Designing a nanobody against a DUF6894 domain-containing protein

How can a binder cover an oily patch while satisfying the charges around it? The target, a DUF6894 domain-containing protein from Sphingomonadales, presents tryptophan, methionine and leucine side chains among acidic residues and arginines. Burying nonpolar surface is generally favorable, but burying a charge without a partner is costly.

Target sequence: MTRYYFHLYNDEITHDEEGMELADLDAAREWGRREVQYQAAESVKAHGHLILSHRLVICDAGGEVATITFGDVVRVG

Starting nanobody: QVQLQESGGGLVQAGGSLRLSCAASGTSSSVYYMGWYRQAPGKERELVAGIFFSGYTEYADSVKSRFTISRDNAKNTVYLQMNSLKPEDTAVYYCAAIMLGPRRVRYWGQGTQVTVSS

Computed backbone of the complex, before any changes:
């Protein structure tokens, strides 16, 4: 089990101070993908835009271990 | 407001089995992660098993292969099947639900006691 932190870089920077204990990085990526999907929808609702370079950065105690961009999760047709 | 109702705890002999249930109610938002945690006297609460809405599951090493977490989406209920129980599994077991969003709101059940006698 490792504590992962999910930092959101959209119109602002939101640091995750609490983190979430998860079994491994695969679990952290599973959470992160869904959080990005949620945040992309909120961006459209709140601001009327979807910026594909906005991202969620996943860190552990050693630093950054993954990055999920809005473009990684959503498809624009 | 998410409310969690746990059941299924009790006293069992070593080598026996128990099935814990946790029914979730009272939310307008999707619960994306539900987990079972346990706390033995004098110890910190630790993750036992978790399940994502997608069906992805995770387990603590100490319970892997003996415990199985599952979800019934129609009943909004999560189960923990505990087989081959050992005295060291004795603890209060708590259900938790974690919401998506910047606050990552976390809800806890009241706990159910599991006691494994030798």
């Amino acid at each position: 089990m490792t504590r992962y932190y999910f930092h959101l870089y959209n119109d602002e920077i939101t640091h995750d101070e609490e983190g979430m204990e998860l079994a491994d990085l695969d679990a952290a990526r599973e959470w992160g993908r869904r959080e990005v999907q949620y945040q992309a929808a909120e961006s459209v609702k709140a601001h009327g835009h979807l910026i594909l370079s906005h991202r969620l950065v996943i860190c552990d105690a050693g630093g950054e271990v993954a990055t999920i961009t809005f473009g990684d999760v959503v498809r624009v047709g | 407001q998410v409310q969690l109702q746990e059941s299924g705890g009790g006293l069992v002999q070593a080598g026996g089995s128990l099935r814990l249930s946790c029914a979730a109610s009272g939310t307008s938002s999707s619960v994306y992660y539900m987990g079972w945690y346990r706390q033995a006297p004098g110890k910190e609460r630790e993750l036992v098993a978790g399940i994502f809405f997608s069906g992805y599951t995770e387990y603590a090493d100490s319970v892997k292969s003996r415990f199985t977490i599952s979800r019934d989406n129609a009943k909004n209920t999560v189960y923990l099947q505990m087989n081959s129980l050992k005295p060291e599994d004795t603890a209060v077991y708590y259900c938790a639900a974690i919401m998506l969003g910047p606050r990552r709101v976390r809800y806890w059940g009241q706990g159910t006691q599991v006691t494994v006698s030798s």

All structures and outcomes here are computed from models of the interface, not measured. Numbering runs sequentially along each chain and follows no antibody scheme. Substitutions are always in the nanobody, and each design is compared with the parent sequence, meaning the best one so far.

1. What does Y32F/Y56D/R104I do to the starting nanobody? Y32 in CDR1 lies against target W31 and R34, and Y56 in CDR2 against target D26, A27 and E30. R104 in CDR3 forms a salt bridge with target D16, hydrogen-bonds to the target backbone at G19 and rests on target M20 and W31. Result: predicted binding is far weaker, with no reliable placement of the nanobody. Isoleucine cannot make arginine's polar bonds, and aspartate brings negative charge toward an acidic patch, so either could be responsible.

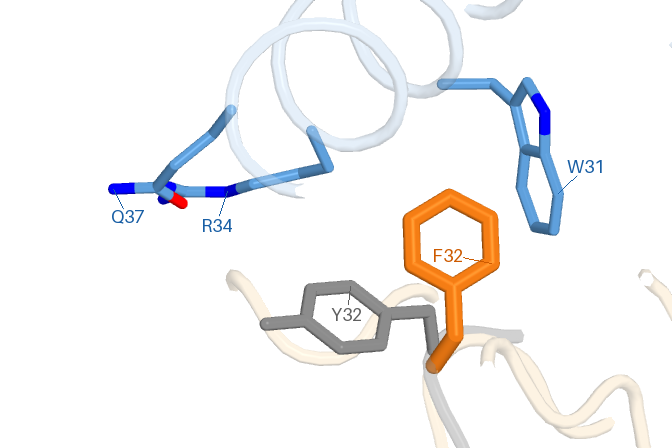
Y32F is overlaid on the parent pose near target W31, R34 and Q37, with the old side chain gray, the new one orange and target residues blue. In every panel, a dashed line is a polar contact in that particular model; the description keeps to bonds found in a majority of the models.

2. How do the smaller side chains of Y33S/L100G fare? Y33 in CDR1 covers target M20, L22 and W31, while L100 in CDR3 meets target W31, R34, E35 and Y38. Result: the design comes out far behind in the prediction, and its pose is uncertain. Together, the substitutions probably remove too much of the surface that encloses the target's tryptophan.

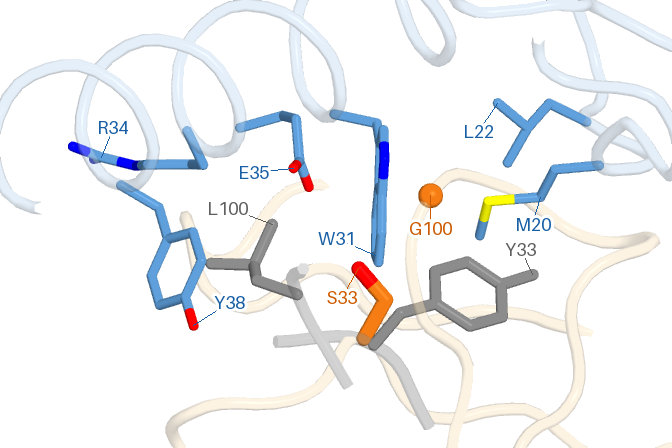
L100G and Y33S are overlaid on the parent pose beside target M20, L22, W31 and Y38.

3. What follows from Y32Q/L100P? Both original residues touch target W31 and R34, and L100 also reaches target E35 and Y38. Result: the modelled interaction gets stronger, and this becomes the parent sequence. Q32 keeps contact with target R34, and P100 with target W31, E35 and Y38. Added contacts do not explain the gain. Proline may stiffen CDR3 in a useful shape, though its effect cannot be separated from glutamine's.

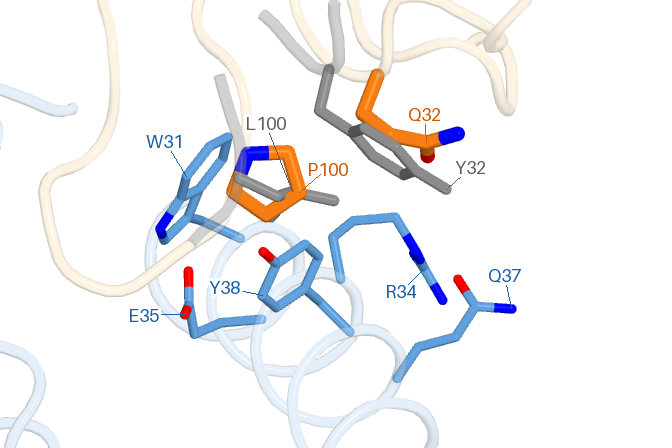
L100P and Y32Q appear with target W31, R34, E35 and Y38.

4. Does I98S/P102I, within CDR3, help or hurt? I98 sits against target M20 and W31, whereas P102 only grazes target E35, Y38 and Q39. Result: the pair is strongly disfavored by the calculation, which finds no dependable pose. Serine may leave the oily patch poorly covered, and losing proline may loosen the loop.

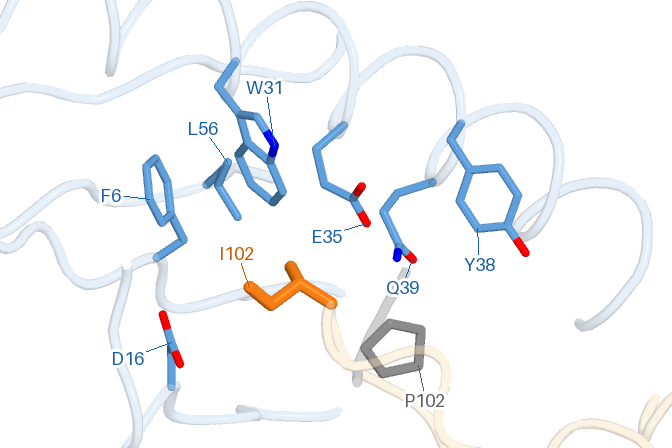
P102I is shown among target W31, E35, Y38 and Q39.

5. What does Y33L do alone? In the parent sequence, this tyrosine lies against target M20 and W31. Result: predicted binding is weaker. L33 retains only target W31, and the nanobody's P100 loses contact with target E35. Being hydrophobic seems insufficient here, perhaps because leucine lacks tyrosine's reach.

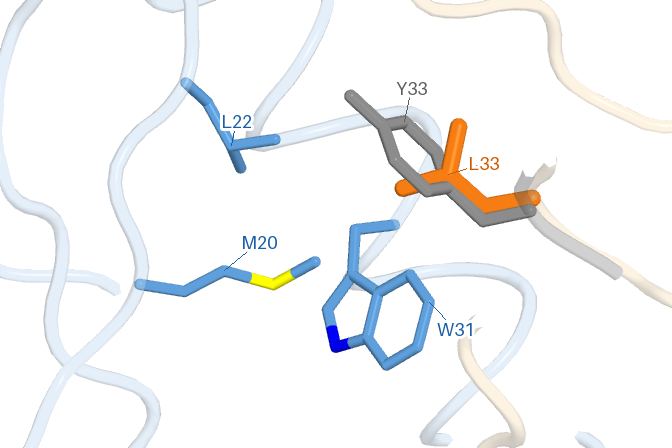
Y33L is shown beside target M20, L22 and W31.

6. How does Y33M/Y56L compare? Y33 contacts target M20 and W31, and Y56 spans target D26, A27 and E30. Result: the modelled interaction gets weaker. M33 merely brushes target W31, while L56 keeps target A27 and E30. The nanobody's Q32, F52 and F53 gain contacts as I98 and P100 lose some, suggesting a shifted fit that does not make up for the missing rings.

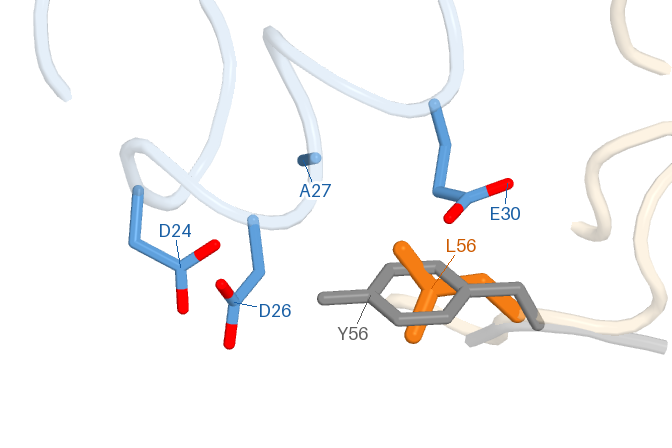
Y56L appears with target D26, A27 and E30.

7. What happens with Y59H/P100L, which restores the original leucine? Y59 in CDR2 skims target M1 and A23, and P100 rests on target W31, E35 and Y38. Result: this design comes out behind in the prediction. H59 stays peripheral, L100 regains target R34, and framework L47 picks up target E21. More contact is therefore not always better. A preference for proline at 100 would fit, but the histidine may also matter.

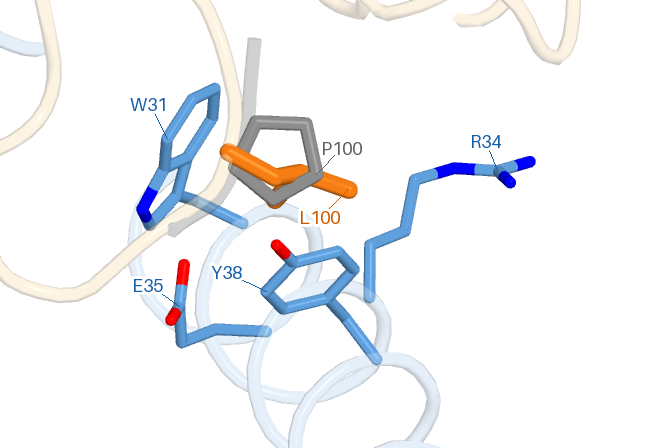
P100L is shown against target W31, R34, E35 and Y38.

8. What is the effect of M34V? This CDR1 methionine has no consistent contact with the target. Result: the substitution is favored by the calculation and joins Y32Q/L100P in the parent sequence. V34 also stays off the target, but Q32 gains contact with target W31 and R104 settles against target G19. Meanwhile I98 loses target M20, and P100 loses target W31 and E35. The benefit is presumably indirect, with the compact valine changing how the loops sit.

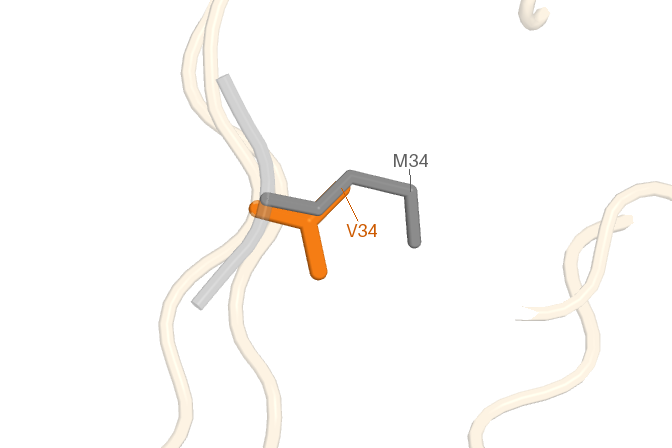
M34V is shown with no target residue close enough to draw.

9. Does side-chain length matter in E58D? E58 in CDR2 touches target L22 and A23 and hydrogen-bonds to the latter's backbone. Result: predicted binding is essentially unchanged, so the parent sequence keeps glutamate. D58 preserves the hydrogen bond and touches target A23 and A27, apparently an even trade.

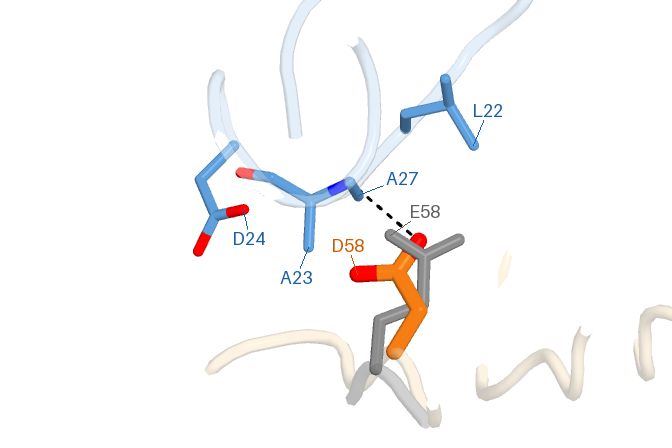
E58D appears beside target L22, A23 and A27.

10. What comes of altering every CDR with Y33F/F52M/G101A? Y33 covers target M20, L22 and W31, and F52 meets target A27, E30 and W31. The backbone of G101 hydrogen-bonds to target E35. Result: the modelled interaction gets much weaker, and no trustworthy pose emerges. Losing the hydroxyl at 33, the ring at 52 or glycine's backbone freedom could each contribute.

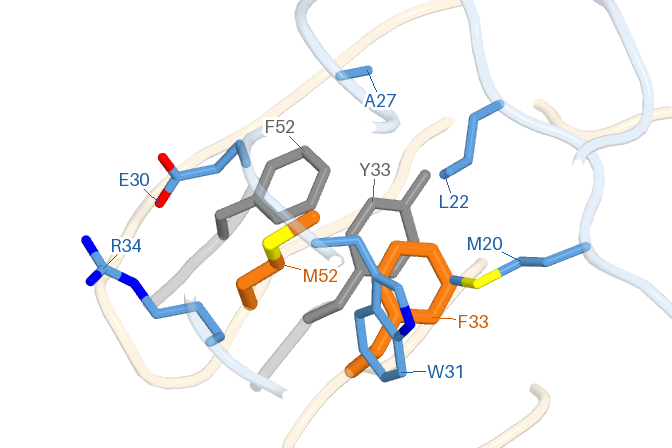
F52M and Y33F are shown with target M20, L22, E30 and W31.

11. How does the site respond to the asparagines of I98N/R106N? I98 contacts target W31, while R106, also in CDR3, lightly touches target G19 and M20. Result: the design falls far behind in the prediction. N98 lies against target M20 and W31, N106 grazes target E18, and R104 loses its packing against target G19. A likely cost is pressing a polar amide onto nonpolar surface, although removing R106 may share the blame.

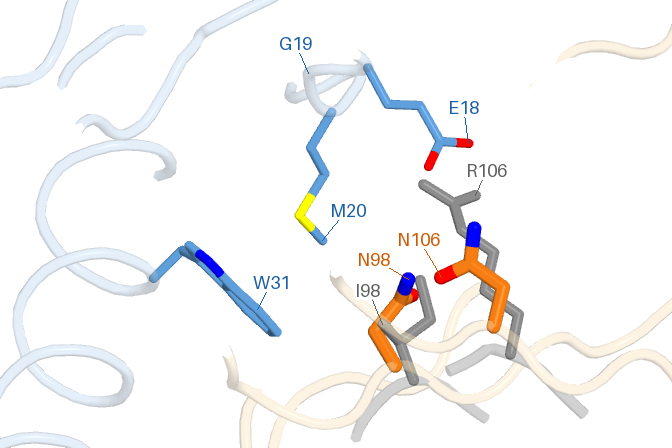
I98N and R106N appear with target E18, G19, M20 and W31.

12. What about Y33F/Y56L? Y33 spans target M20, L22 and W31, and Y56 lies along target D26, A27 and E30. Result: the calculation disfavors the pair. F33 retains only target W31, and L56 only target E30. New hydrogen bonds link the backbone of nanobody S30 to target R34, and nanobody Q32 to the backbone of target W31. They apparently cannot offset the reduced packing.

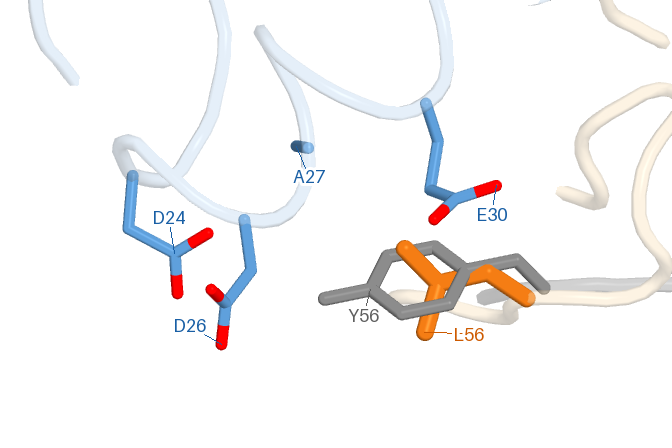
Y56L is drawn near target D24, D26, A27 and E30.

13. Where does Y56H/E58D/R104G lead? Y56 touches target D26, A27 and E30, E58 bonds to the backbone of target A23, and R104 engages target D16, G19, M20 and W31. Result: predicted binding is much weaker, and the pose is unresolved. Since E58D alone is neutral, suspicion falls on the other substitutions, especially the removal of arginine's whole side chain.

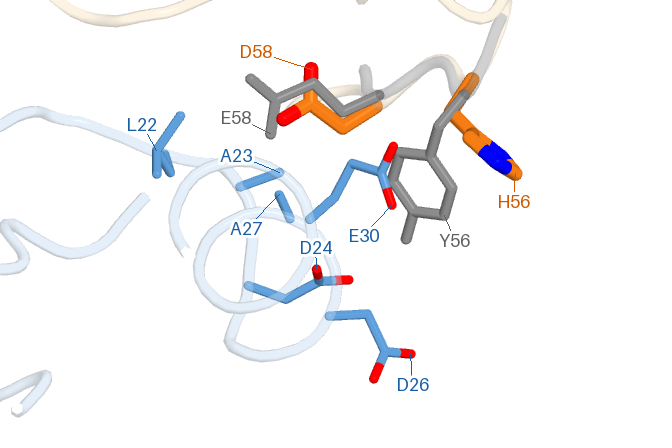
E58D and Y56H are shown with target A23, D26, A27 and E30.

14. How does CDR3 take G101K/P102K/R104W? G101 bonds through its backbone to target E35, P102 skims target T14, E35 and Q39, and R104 pairs with target D16. Result: this combination is heavily disfavored by the calculation, with no convincing pose. Lysines might seem suited to an acidic surface, but replacing glycine and proline may distort the loop, and tryptophan cannot form the salt bridge.

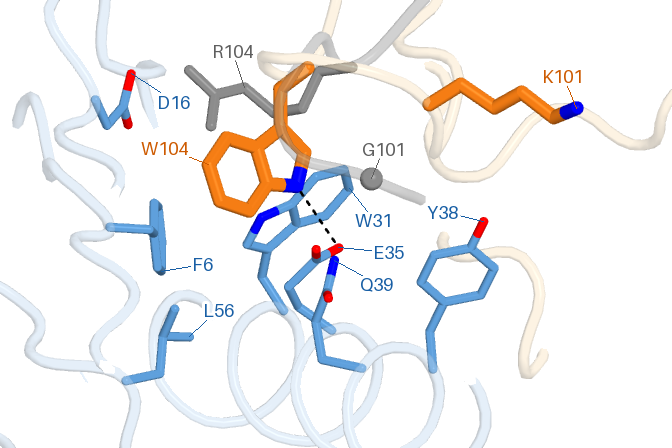
R104W and G101K appear among target D16, W31, E35 and Y38.

15. What does V31I/F53S/E58D bring? Neither V31 in CDR1 nor F53 in CDR2 touches the target consistently, while E58 contacts target L22 and A23. Result: the design comes out ahead in the prediction, and all three substitutions enter the parent sequence. I31 stays off the target, S53 brushes target R34, and D58 keeps the bond to target A23 while reaching target A27. P102 now rests on target T14, although R106 nears the like charge of target R3. Given that E58D alone changes little, the gain probably involves position 31 or 53, in a way the contacts leave unclear.

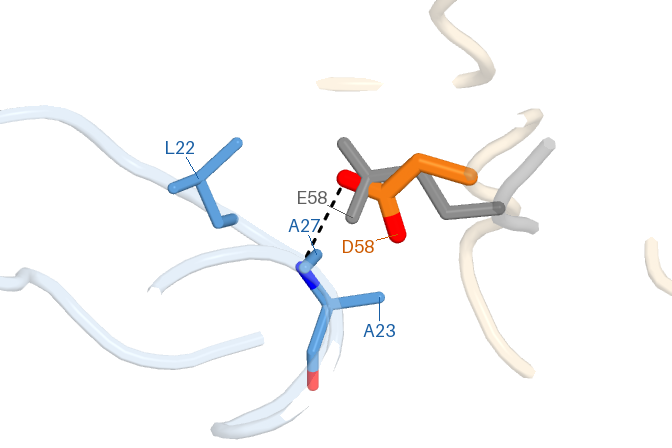
E58D is drawn with target L22, A23 and A27.

16. What does a more positive charge do in D58N/Y59K/P102R? D58 hydrogen-bonds to target A23, Y59 grazes that same residue, and P102 lies on target T14. Result: the modelled interaction gets far weaker. N58 keeps aspartate's contacts, K59 remains peripheral, and R102 even adds a salt bridge to target E12. However, Q32 loses target W31, and L47 loses target E21 and L22. The new ion pair may be worth less than the packing lost elsewhere.

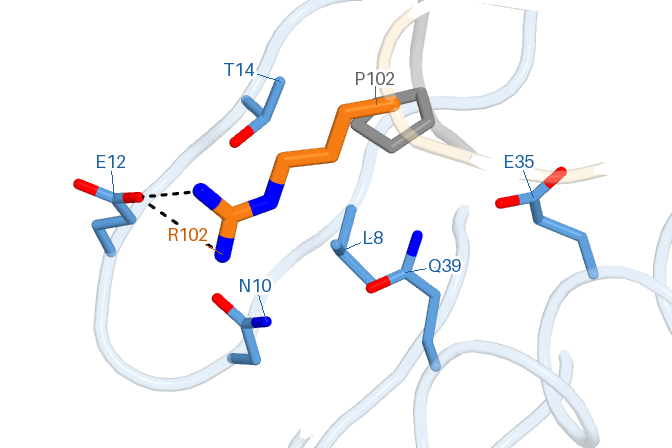
P102R is shown near target E12, T14, E35 and Q39.

17. How does F52I/Y56Q/R104S perform? F52 meets target E30 and W31, Y56 meets target A27 and E30, and R104 reaches target D16, G19, M20 and W31. Result: it lands far behind the parent sequence in the prediction, without a settled pose. Removing the CDR2 rings along with the arginine probably strips away both packing and polar anchoring.

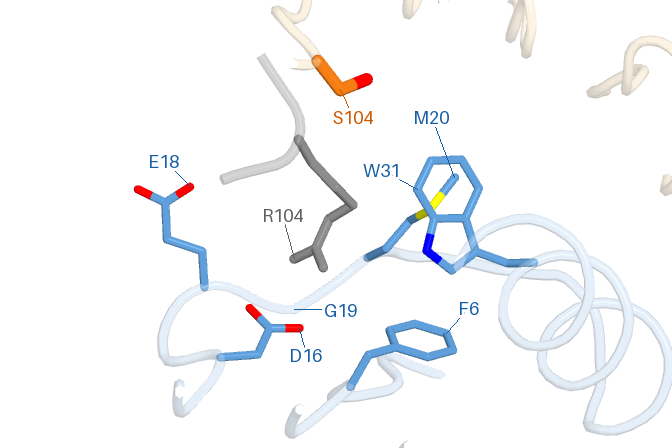
R104S is overlaid on the parent pose near target D16, G19, M20 and W31.

18. What is the outcome of Q32N/Y33Q/R104V? Q32 touches target W31 and R34, Y33 covers target M20, L22 and W31, and R104 pairs with target D16 beside that patch. Result: predicted binding is far weaker, and the nanobody cannot be placed with confidence. All the replaced residues border the target's tryptophan, so the loss plausibly reflects poorer enclosure as well as the missing salt bridge.

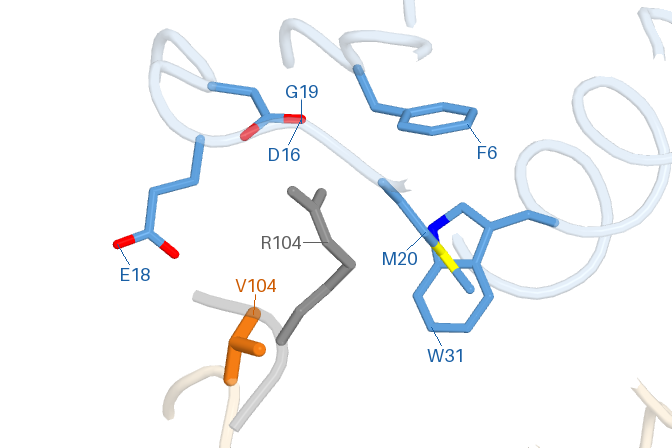
R104V is overlaid on the parent pose beside target D16, G19, M20 and W31.

The best design overall is design 15, which carries V31I/Y32Q/M34V/F53S/E58D/L100P relative to the start. Its predicted binding is far stronger than the starting nanobody's, and its interface is modelled with confidence.

Final sequence: QVQLQESGGGLVQAGGSLRLSCAASGTSSSIQYVGWYRQAPGKERELVAGIFSSGYTDYADSVKSRFTISRDNAKNTVYLQMNSLKPEDTAVYYCAAIMPGPRRVRYWGQGTQVTVSS

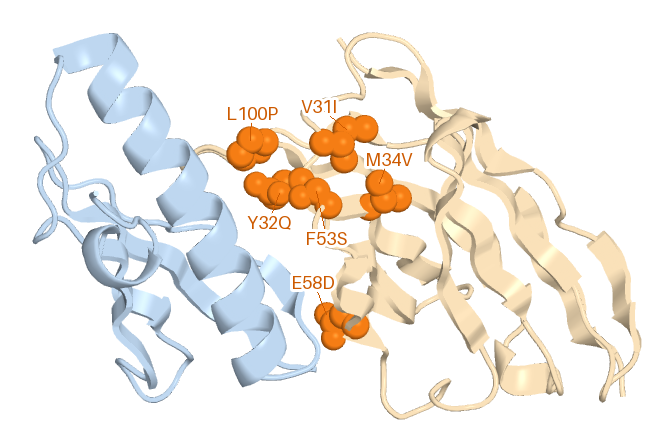
The whole final complex is shown with the target pale blue, the nanobody pale orange and the side chains that differ from the start as orange spheres.

What, then, does this target want from a binder? The predictions favor surrounding target W31 with nanobody Q32, Y33, F52, I98 and R104. Tyrosine at 33 outperforms leucine and also reaches target M20 and L22. Aromatic rings at 52 and 56, a nonpolar residue at 98 and arginine at 104 appear preferred, although that evidence comes from combined substitutions. Arginine seems particularly apt because its long side chain covers nonpolar surface while its charged tip pairs with target D16.

Around this center, the favored models keep hydrogen bonds from S54 to target E30, from aspartate or glutamate at 58 to the backbone of target A23, and from the G101 backbone to target E35. Framework L47 adds packing against target M1, E21 and L22. The calculation also favors valine at 34 and designs with proline, glycine and proline at 100 to 102, possibly for their effect on loop shape. It disfavors designs that shrink the central side chains, make the nonpolar ones polar, or add positive charge at the CDR3 tip at the expense of that glycine and its neighboring proline.